# Substitutions in a minibinder against a Roseomonas DUF2190 family protein

The target is a DUF2190 family protein from Roseomonas.

Target sequence: MQNFVQVGEQLRFTAPRDLASGEGVIVGAYFLVSTTAVKSGQQGIGRRVGVVRQPKATGALTEMQKVYWDDTNKVVTGTATGNRLIGASTKAQASADATVEVCLSGQPV

Starting binder: PDKEFLQDVLDNADEDSKDNLAAAFIEVANETGFELPVDVDTSYVSSMEAFDEYMAKLAGFSLDELKSYIRQLIDYL

A model of the two together, with the target as the first chain:
Amino acid sequence: MQNFVQVGEQLRFTAPRDLASGEGVIVGAYFLVSTTAVKSGQQGIGRRVGVVRQPKATGALTEMQKVYWDDTNKVVTGTATGNRLIGASTKAQASADATVEVCLSGQPV
Amino acid sequence: PDKEFLQDVLDNADEDSKDNLAAAFIEVANETGFELPVDVDTSYVSSMEAFDEYMAKLAGFSLDELKSYIRQLIDYL
């Protein structure tokens, strides 16, 4: 195969803002998790798939519940309206839990 | 493509972006077959776990060392 480029589990991207290592970000059609700190306008490597821990909005989640990225507050939420579907919570989470483990769908959001 | 990406990362390099240099170096080296200056046992681990282990081993490299390796990879390409 002469048109293969890369596996695609991680993608090169241009940071739309300053990012910390492990920070989630919307880049065009994808939700990525930056593998490193990256300054706005610079290129980095972002994870498209896998199970990642991210900051969570208040609200209980059930095991394998659909979760969404709130790009305004930069948190994962169980609330669909106004937010982008990024995958599912791999564990039940209490309402006040600060983080959530998300299995990323890796699909355009 | 690969050269342009590495050159851009190199041009923006500073002490705060060392990990980004390491990530870019690992990604392109693995895609092109360039020999990384560290060994990772990839038995029983996924490619993503191997990436994290490479990152851990390169964390001890200086900014200048990472730049030097990236320049070598650019020349290889």

All structures and binding outcomes here are predicted by computer rather than measured in a laboratory.

## S47G/M55L

Problem: The starting binder is the first template, the design to beat. How does S47G/M55L, in its helix 3, compare?

Solution: The variant ranks about level, so the template stays. Glycine gives up binder S47's hydrogen bond to target E9, while L55 rests against target T36, which methionine only grazes. The effects may cancel, or both may be small.

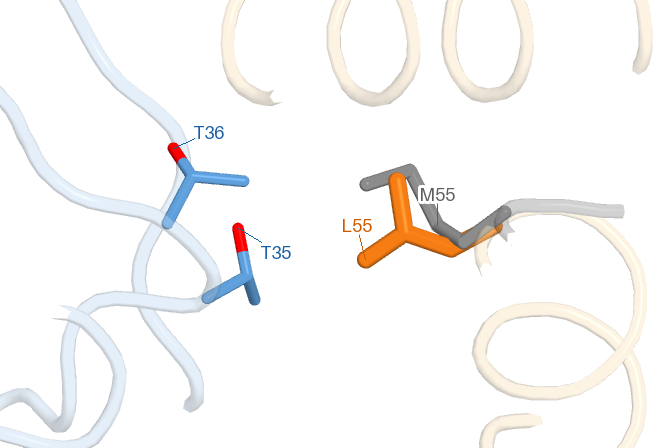
M55L beside target T35 and T36, with the old side chain gray, the new one orange and target residues blue. Dashes in these pictures mark polar contacts in a single prediction; a bond that most other predictions lack is treated as absent in the text.

## N20A/F51Q

Problem: What follows from N20A/F51Q, in helices 2 and 3?

Solution: The modelled interaction gets weaker. In the template, N20 hydrogen-bonds to target T36 and the Q43 backbone, and F51 lies against target Q10 and T35. The variant cannot be placed reliably, but alanine lacks the amide for those bonds, and glutamine lacks the ring.

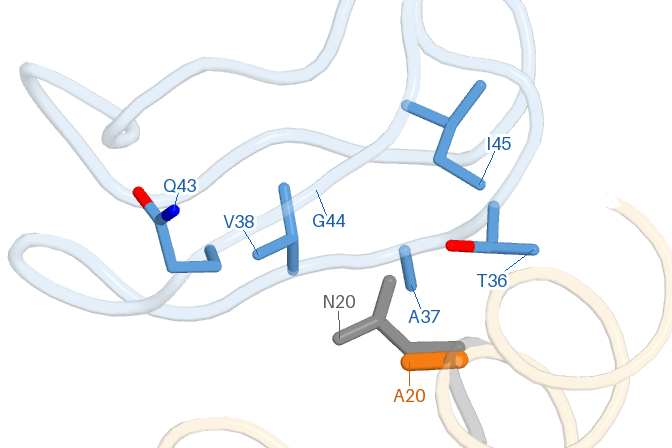
N20A near target T36, Q43 and I45.

## F5N/E31S

Problem: F5N/E31S puts small polar residues in helices 1 and 2. Where does it rank?

Solution: It ranks far lower than the template. Binder F5 covers target R12, Q43 and I45, while E31 touches target Q6 and forms a salt bridge with R12. The shorter side chains probably cannot span this surface, although their positions are uncertain.

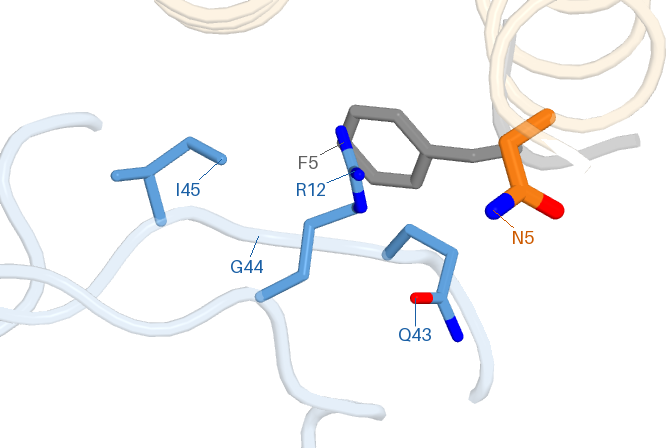
F5N with target R12, Q43, G44 and I45.

## F5Q/F51S

Problem: How does the binder fare when F5Q/F51S replaces rings in helices 1 and 3?

Solution: The modelled interaction gets much weaker, and no dependable arrangement emerges. The template's rings cover separate patches, around target I45 and T35, so losing both plausibly removes much of the buried surface.

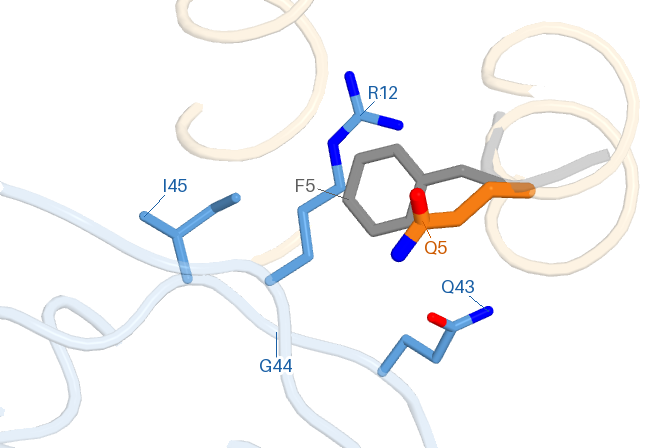
F5Q, laid onto the template's pose, near target R12, Q43 and I45.

## V9T/A23F

Problem: V9T/A23F adds a hydroxyl to helix 1 and a ring to helix 2. What is the effect?

Solution: The variant scores below the template. Binder V9 only brushes target Q43, and A23 lies just within reach of target T35, T36 and I45. Phenylalanine may be too large for that gap, but without a trustworthy model of the complex this remains a guess.

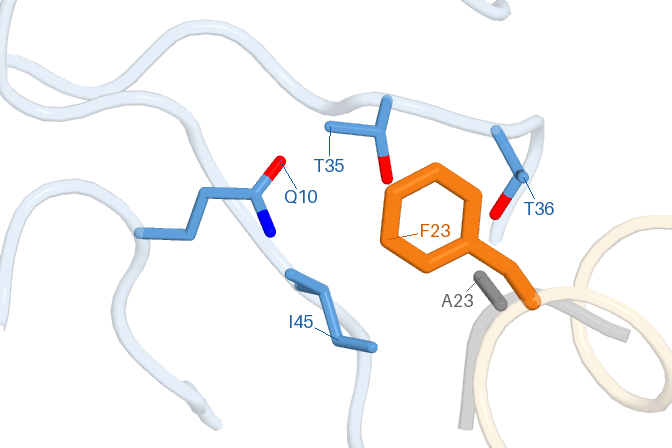
A23F facing target Q10, T35, T36 and I45.

## P1S/M48H

Problem: Does P1S/M48H, at the binder's N-terminus and in helix 3, shift the ranking?

Solution: The ranking is essentially unchanged, and the template is kept. Like proline, S1 skims target R12. H48 retains methionine's contact with target R47 but not with Q10, which suggests that the latter is dispensable here.

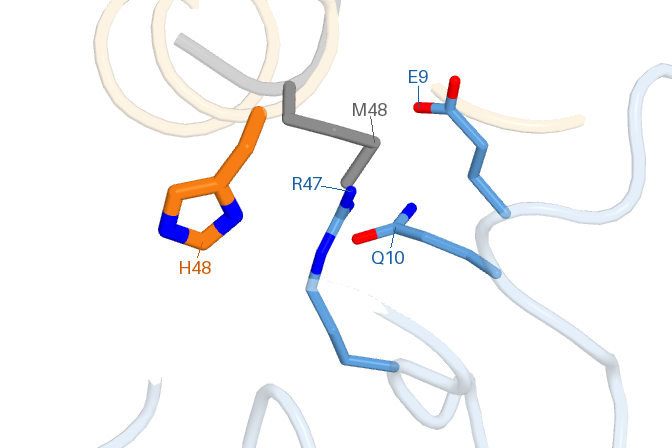
M48H beside target E9, Q10 and R47.

## D2W/F51S

Problem: D2W/F51S adds an aromatic residue to helix 1 and takes one from helix 3. How does the trade turn out?

Solution: It ranks lower. Tryptophan cannot reproduce binder D2's salt bridge to target R12, and serine offers little to replace F51 against target Q10 and T35. Either loss could matter, and the new contacts are too uncertain to read.

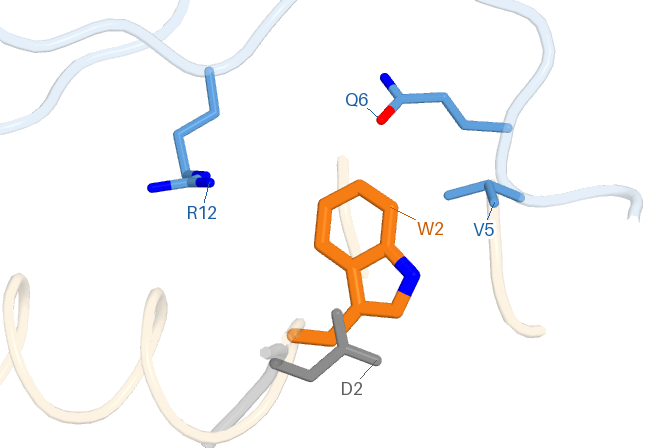
D2W near target V5, Q6 and R12.

## M48E/F51L

Problem: What does M48E/F51L, entirely within helix 3, do?

Solution: It weakens the modelled interaction. Binder M48 lies along target Q10 and R47, with F51 against target Q10 and T35. Glutamate could in principle pair with the arginine, but no reliable structure supports that, and leucine may fill the ring's place poorly.

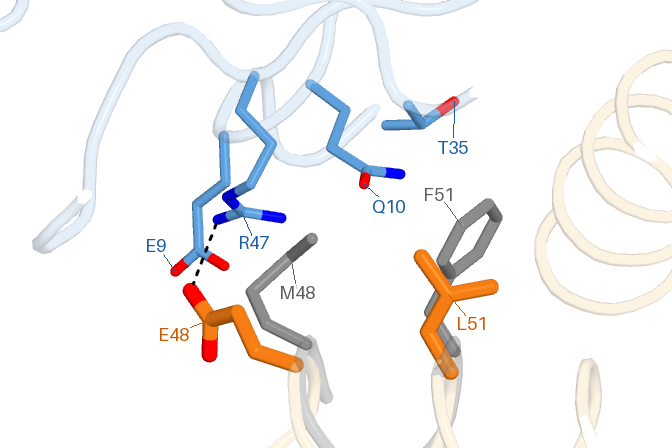
M48E and F51L with target E9, Q10, T35 and R47.

## E31N/I70A

Problem: E31N/I70A removes a charge from helix 2 and trims a side chain in helix 4. How does it score?

Solution: It scores far above the template and takes its place. Binder E31's contact with target Q6 and salt bridge to R12 give way to a hydrogen bond from N31 to the target V5 backbone. Binder E27 leaves target Q10 to pair with R12, and binder M48 reaches target V49. Position 70 has no lasting target contact before or after, so N31 is the likelier cause, though it is not tested alone.

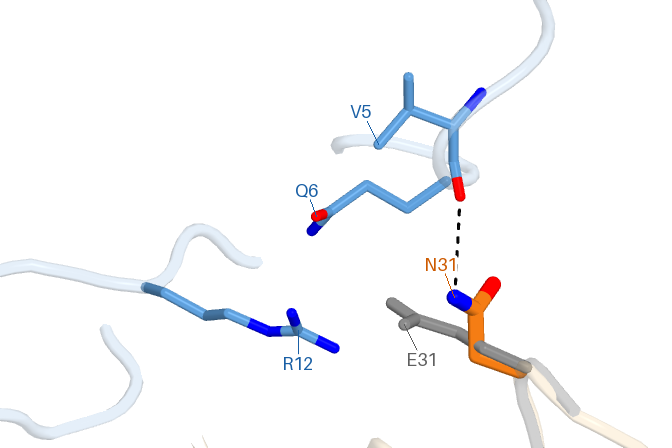
E31N beside target V5, Q6 and R12.

## D8Y/D19L

Problem: What happens when D8Y/D19L swaps acids in helices 1 and 2 for bulkier neutral residues?

Solution: The modelled interaction becomes far weaker. Binder D8's hydrogen bond to target Q43 goes, while Y8 bonds to the target G41 backbone and leans on Q42 and Q43. L19 touches target T36, as aspartate does. The contacts do not readily explain so large a drop.

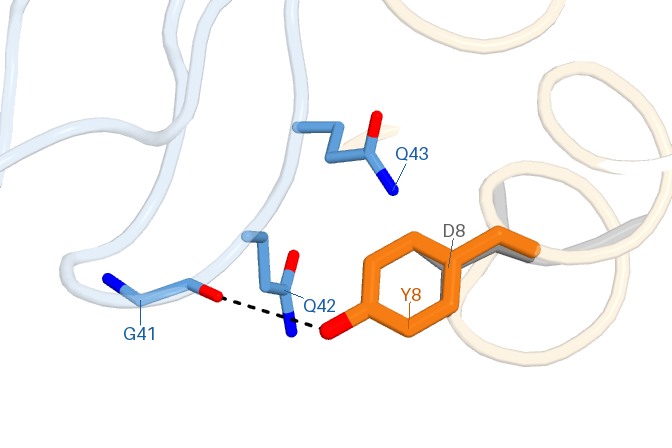
D8Y next to target G41, Q42 and Q43.

## D2Y/M48R

Problem: D2Y/M48R makes helices 1 and 3 less negative. Where does the variant land?

Solution: It lands far below the template, with no credible placement on the target. Tyrosine cannot keep binder D2's salt bridge to target R12. Binder M48 sits among target E9, R47 and V49, where arginine might be repelled by R47.

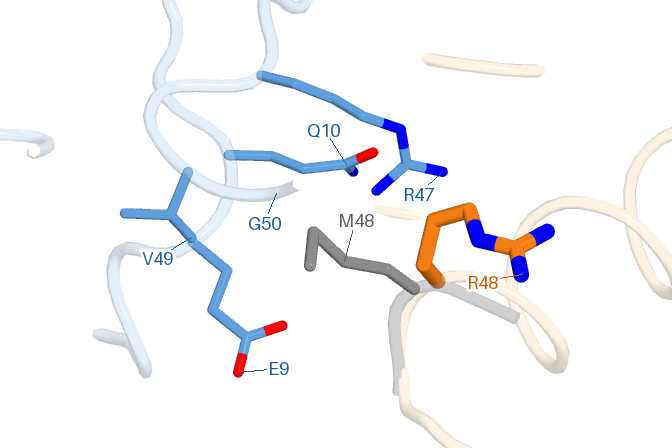
M48R amid target E9, Q10, R47 and V49.

## I26V/N30M

Problem: Both substitutions of I26V/N30M lie in helix 2. What is their effect?

Solution: The modelled interaction gets stronger, and this variant becomes the template. Neither position holds a stable contact with the target, before or after, but binder N31 now also touches target Q6. A subtle adjustment of the helix is a possible explanation.

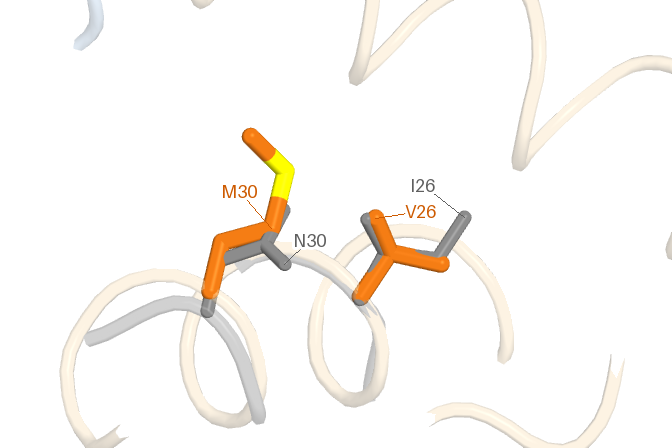
I26V and N30M, with no target residue near enough to draw.

## N20Q/D75K

Problem: N20Q/D75K lengthens an amide in helix 2 and reverses a charge in helix 4. How does it rank?

Solution: The variant ranks lower. Q20 keeps the hydrogen bond to the target Q43 backbone but bonds to Q42 instead of T36. Binder N12 and N31 lose touch with target Q42 and Q6, respectively. Position 75 stays out of the interface, so the longer amide may be nudging the binder aside.

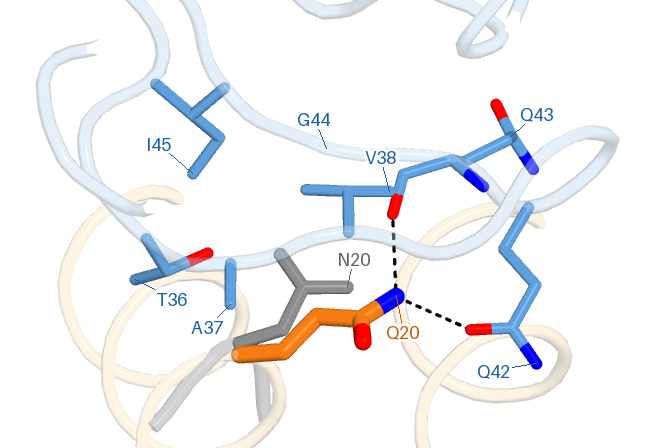
N20Q near target T36, Q42 and Q43.

## D14Q/F51Q

Problem: What comes of D14Q/F51Q, which places glutamine in a loop and in helix 3?

Solution: It scores far below the template. Binder D14's salt bridge to target K39 becomes a hydrogen bond, although binder D16 takes over the charge pairing. Q51 hydrogen-bonds to target Q10 in place of the ring's packing against Q10 and T35, and binder N31 loses target V5 and Q6. A polar bond seems a poor substitute for the ring.

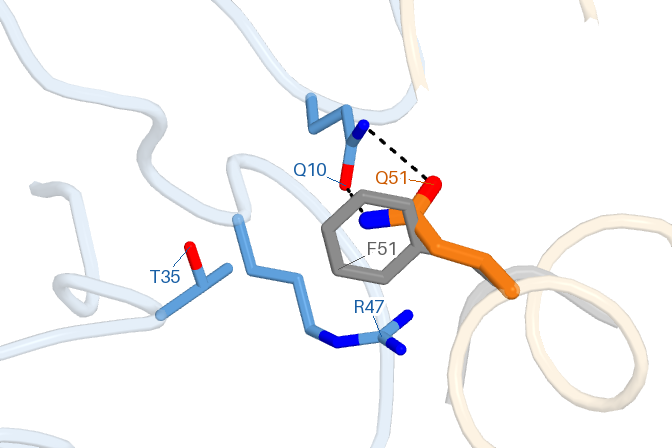
F51Q with target Q10, T35 and R47.

## F5L/A24W

Problem: F5L/A24W moves aromatic bulk from helix 1 to helix 2. What is the result?

Solution: The modelled interaction weakens sharply. Of binder F5's target partners R12, Q43 and I45, leucine keeps only Q43. W24 contacts all of these plus G44 and bonds to the Q43 backbone. Binder E27 gains a hydrogen bond to target Q10, while binder D8 loses its bond to Q43. Despite its new contacts, tryptophan may disturb the fit of helix 1.

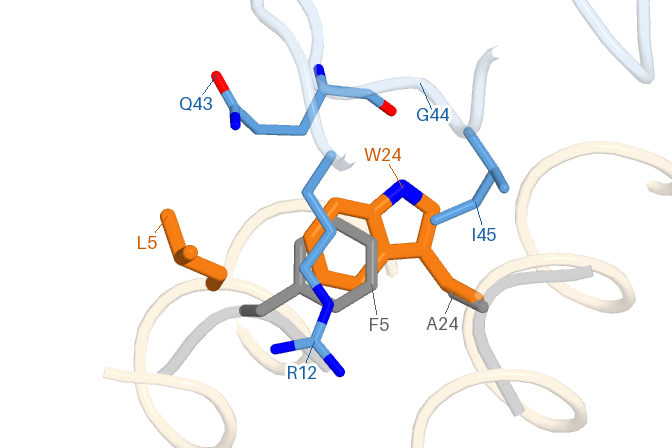
A24W and F5L against target R12, Q43, G44 and I45.

## N20M/M48G

Problem: How does N20M/M48G fare, with methionine added to helix 2 and removed from helix 3?

Solution: It ranks far lower. M20 rests on target T36, G44 and I45 without asparagine's hydrogen bonds. G48 makes a backbone hydrogen bond to target E9 but has no side chain to cover E9, Q10, R47 and V49. Binder D8 and D14 also lose their links to target Q43 and K39, suggesting that the disruption spreads.

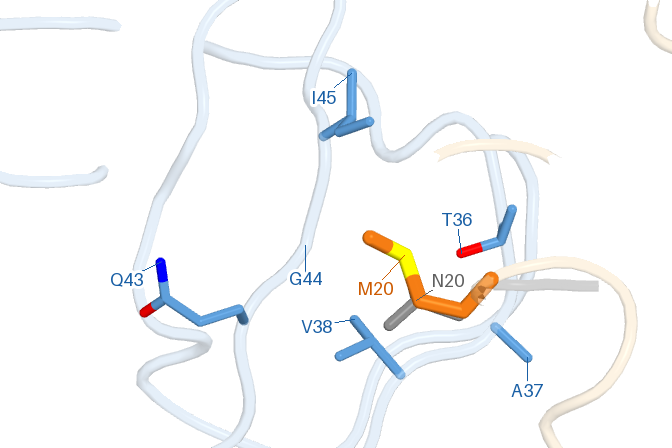
N20M beside target T36, G44 and I45.

## E27Q/D52Q

Problem: E27Q/D52Q turns acids in helices 2 and 3 into amides. How does the prediction respond?

Solution: The modelled interaction gets much weaker. Q27 stays against target I45 and hydrogen-bonds to Q6 and R12, but its contact with R12 is no longer a salt bridge. Binder D52's salt bridge to target R47 dwindles to a glancing touch. These arginines appear to prefer charged partners.

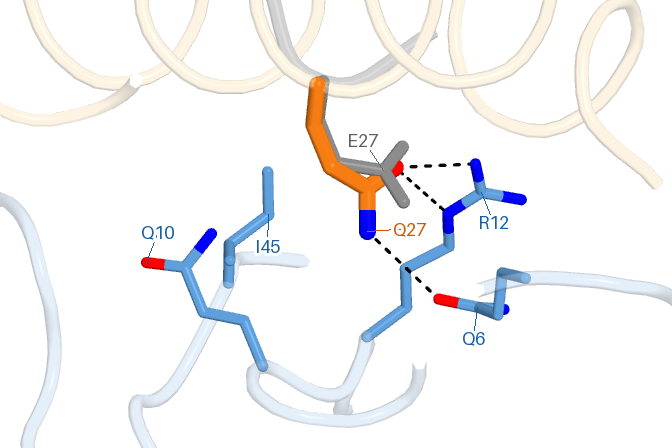
E27Q among target Q6, Q10, R12 and I45.

## N31E/M48F

Problem: N31E/M48F restores a glutamate in helix 2 and adds a ring to helix 3. Where does it score?

Solution: The variant falls far below the template. E31 still touches target Q6 but loses the hydrogen bond to the V5 backbone, while F48 keeps methionine's target partners. Together with E31N/I70A, this points toward asparagine at binder position 31, though a cost from F48 cannot be excluded.

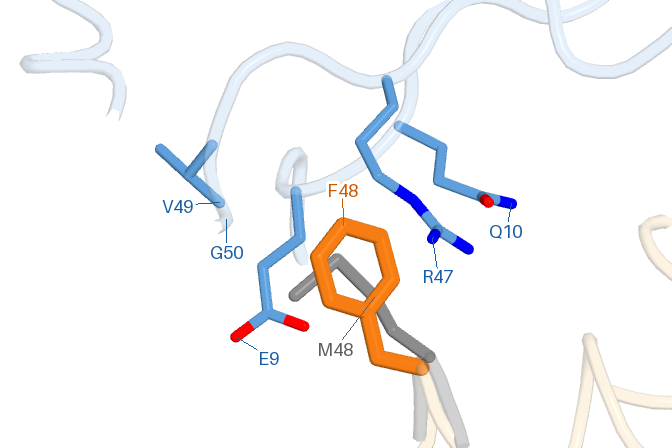
M48F with target E9, Q10, R47 and V49.

## V45M/S47Y

Problem: V45M/S47Y enlarges side chains in a loop and in helix 3. How does it compare?

Solution: It ranks higher and becomes the template. Binder S47's hydrogen bond to target E9 is replaced by tyrosine lying against target V7 and Q10. Neither residue at binder position 45 engages the target consistently, so the ring's packing is the more plausible source of the gain.

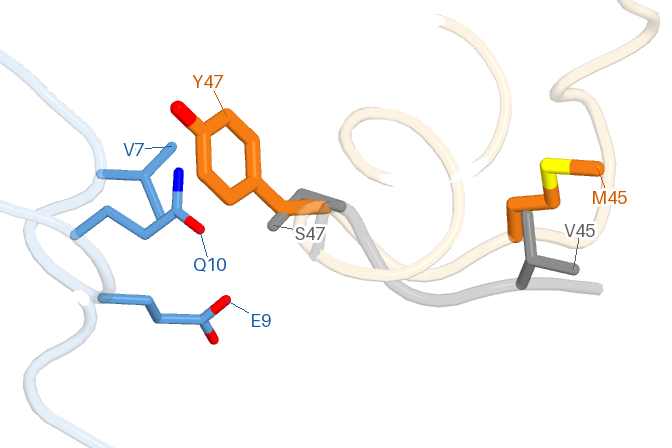
S47Y and V45M, with target V7, E9 and Q10.

## The design with I26V/N30M/E31N/V45M/S47Y/I70A

The best design overall carries E31N/I70A, I26V/N30M and V45M/S47Y. It ranks far above the start, and its interface is predicted with confidence.

Final binder: PDKEFLQDVLDNADEDSKDNLAAAFVEVAMNTGFELPVDVDTSYMSYMEAFDEYMAKLAGFSLDELKSYARQLIDYL

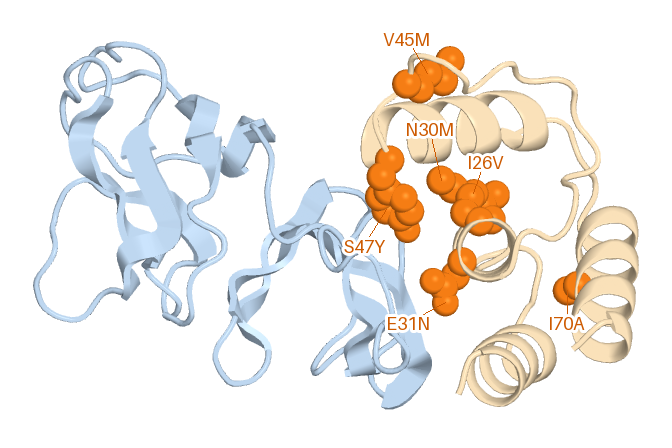
The whole final complex, with the target pale blue, the binder pale orange and side chains that differ from the start as orange spheres.

## What this target wants from a binder

The predictions favor phenylalanine at binder position 5, over target R12, Q43 and I45, and at position 51, against target Q10 and T35. Every variant that replaces either ring ranks lower, even with leucine. Tyrosine appears to suit binder position 47, beside target V7 and Q10. Methionine fits position 48, along target E9, R47 and V49, and histidine seems tolerated there in the starting binder.

They also favor acids opposite the target's basic residues: binder D2 and E27 at target R12, binder D14 at target K39, and binder D52 at target R47. Where the target offers its backbone, at Q43 and V5, the short amides of binder N20 and N31 are preferred. Binder V26, M30, M45 and A70 accompany gains without lasting target contacts of their own.

The predictions argue against neutralizing the interface acids, including binder D8 and D19, against lengthening binder N20, and against putting large rings in place of binder A23 or A24, even where new contacts appear. Because the substitutions come in pairs, each single-position preference remains an inference.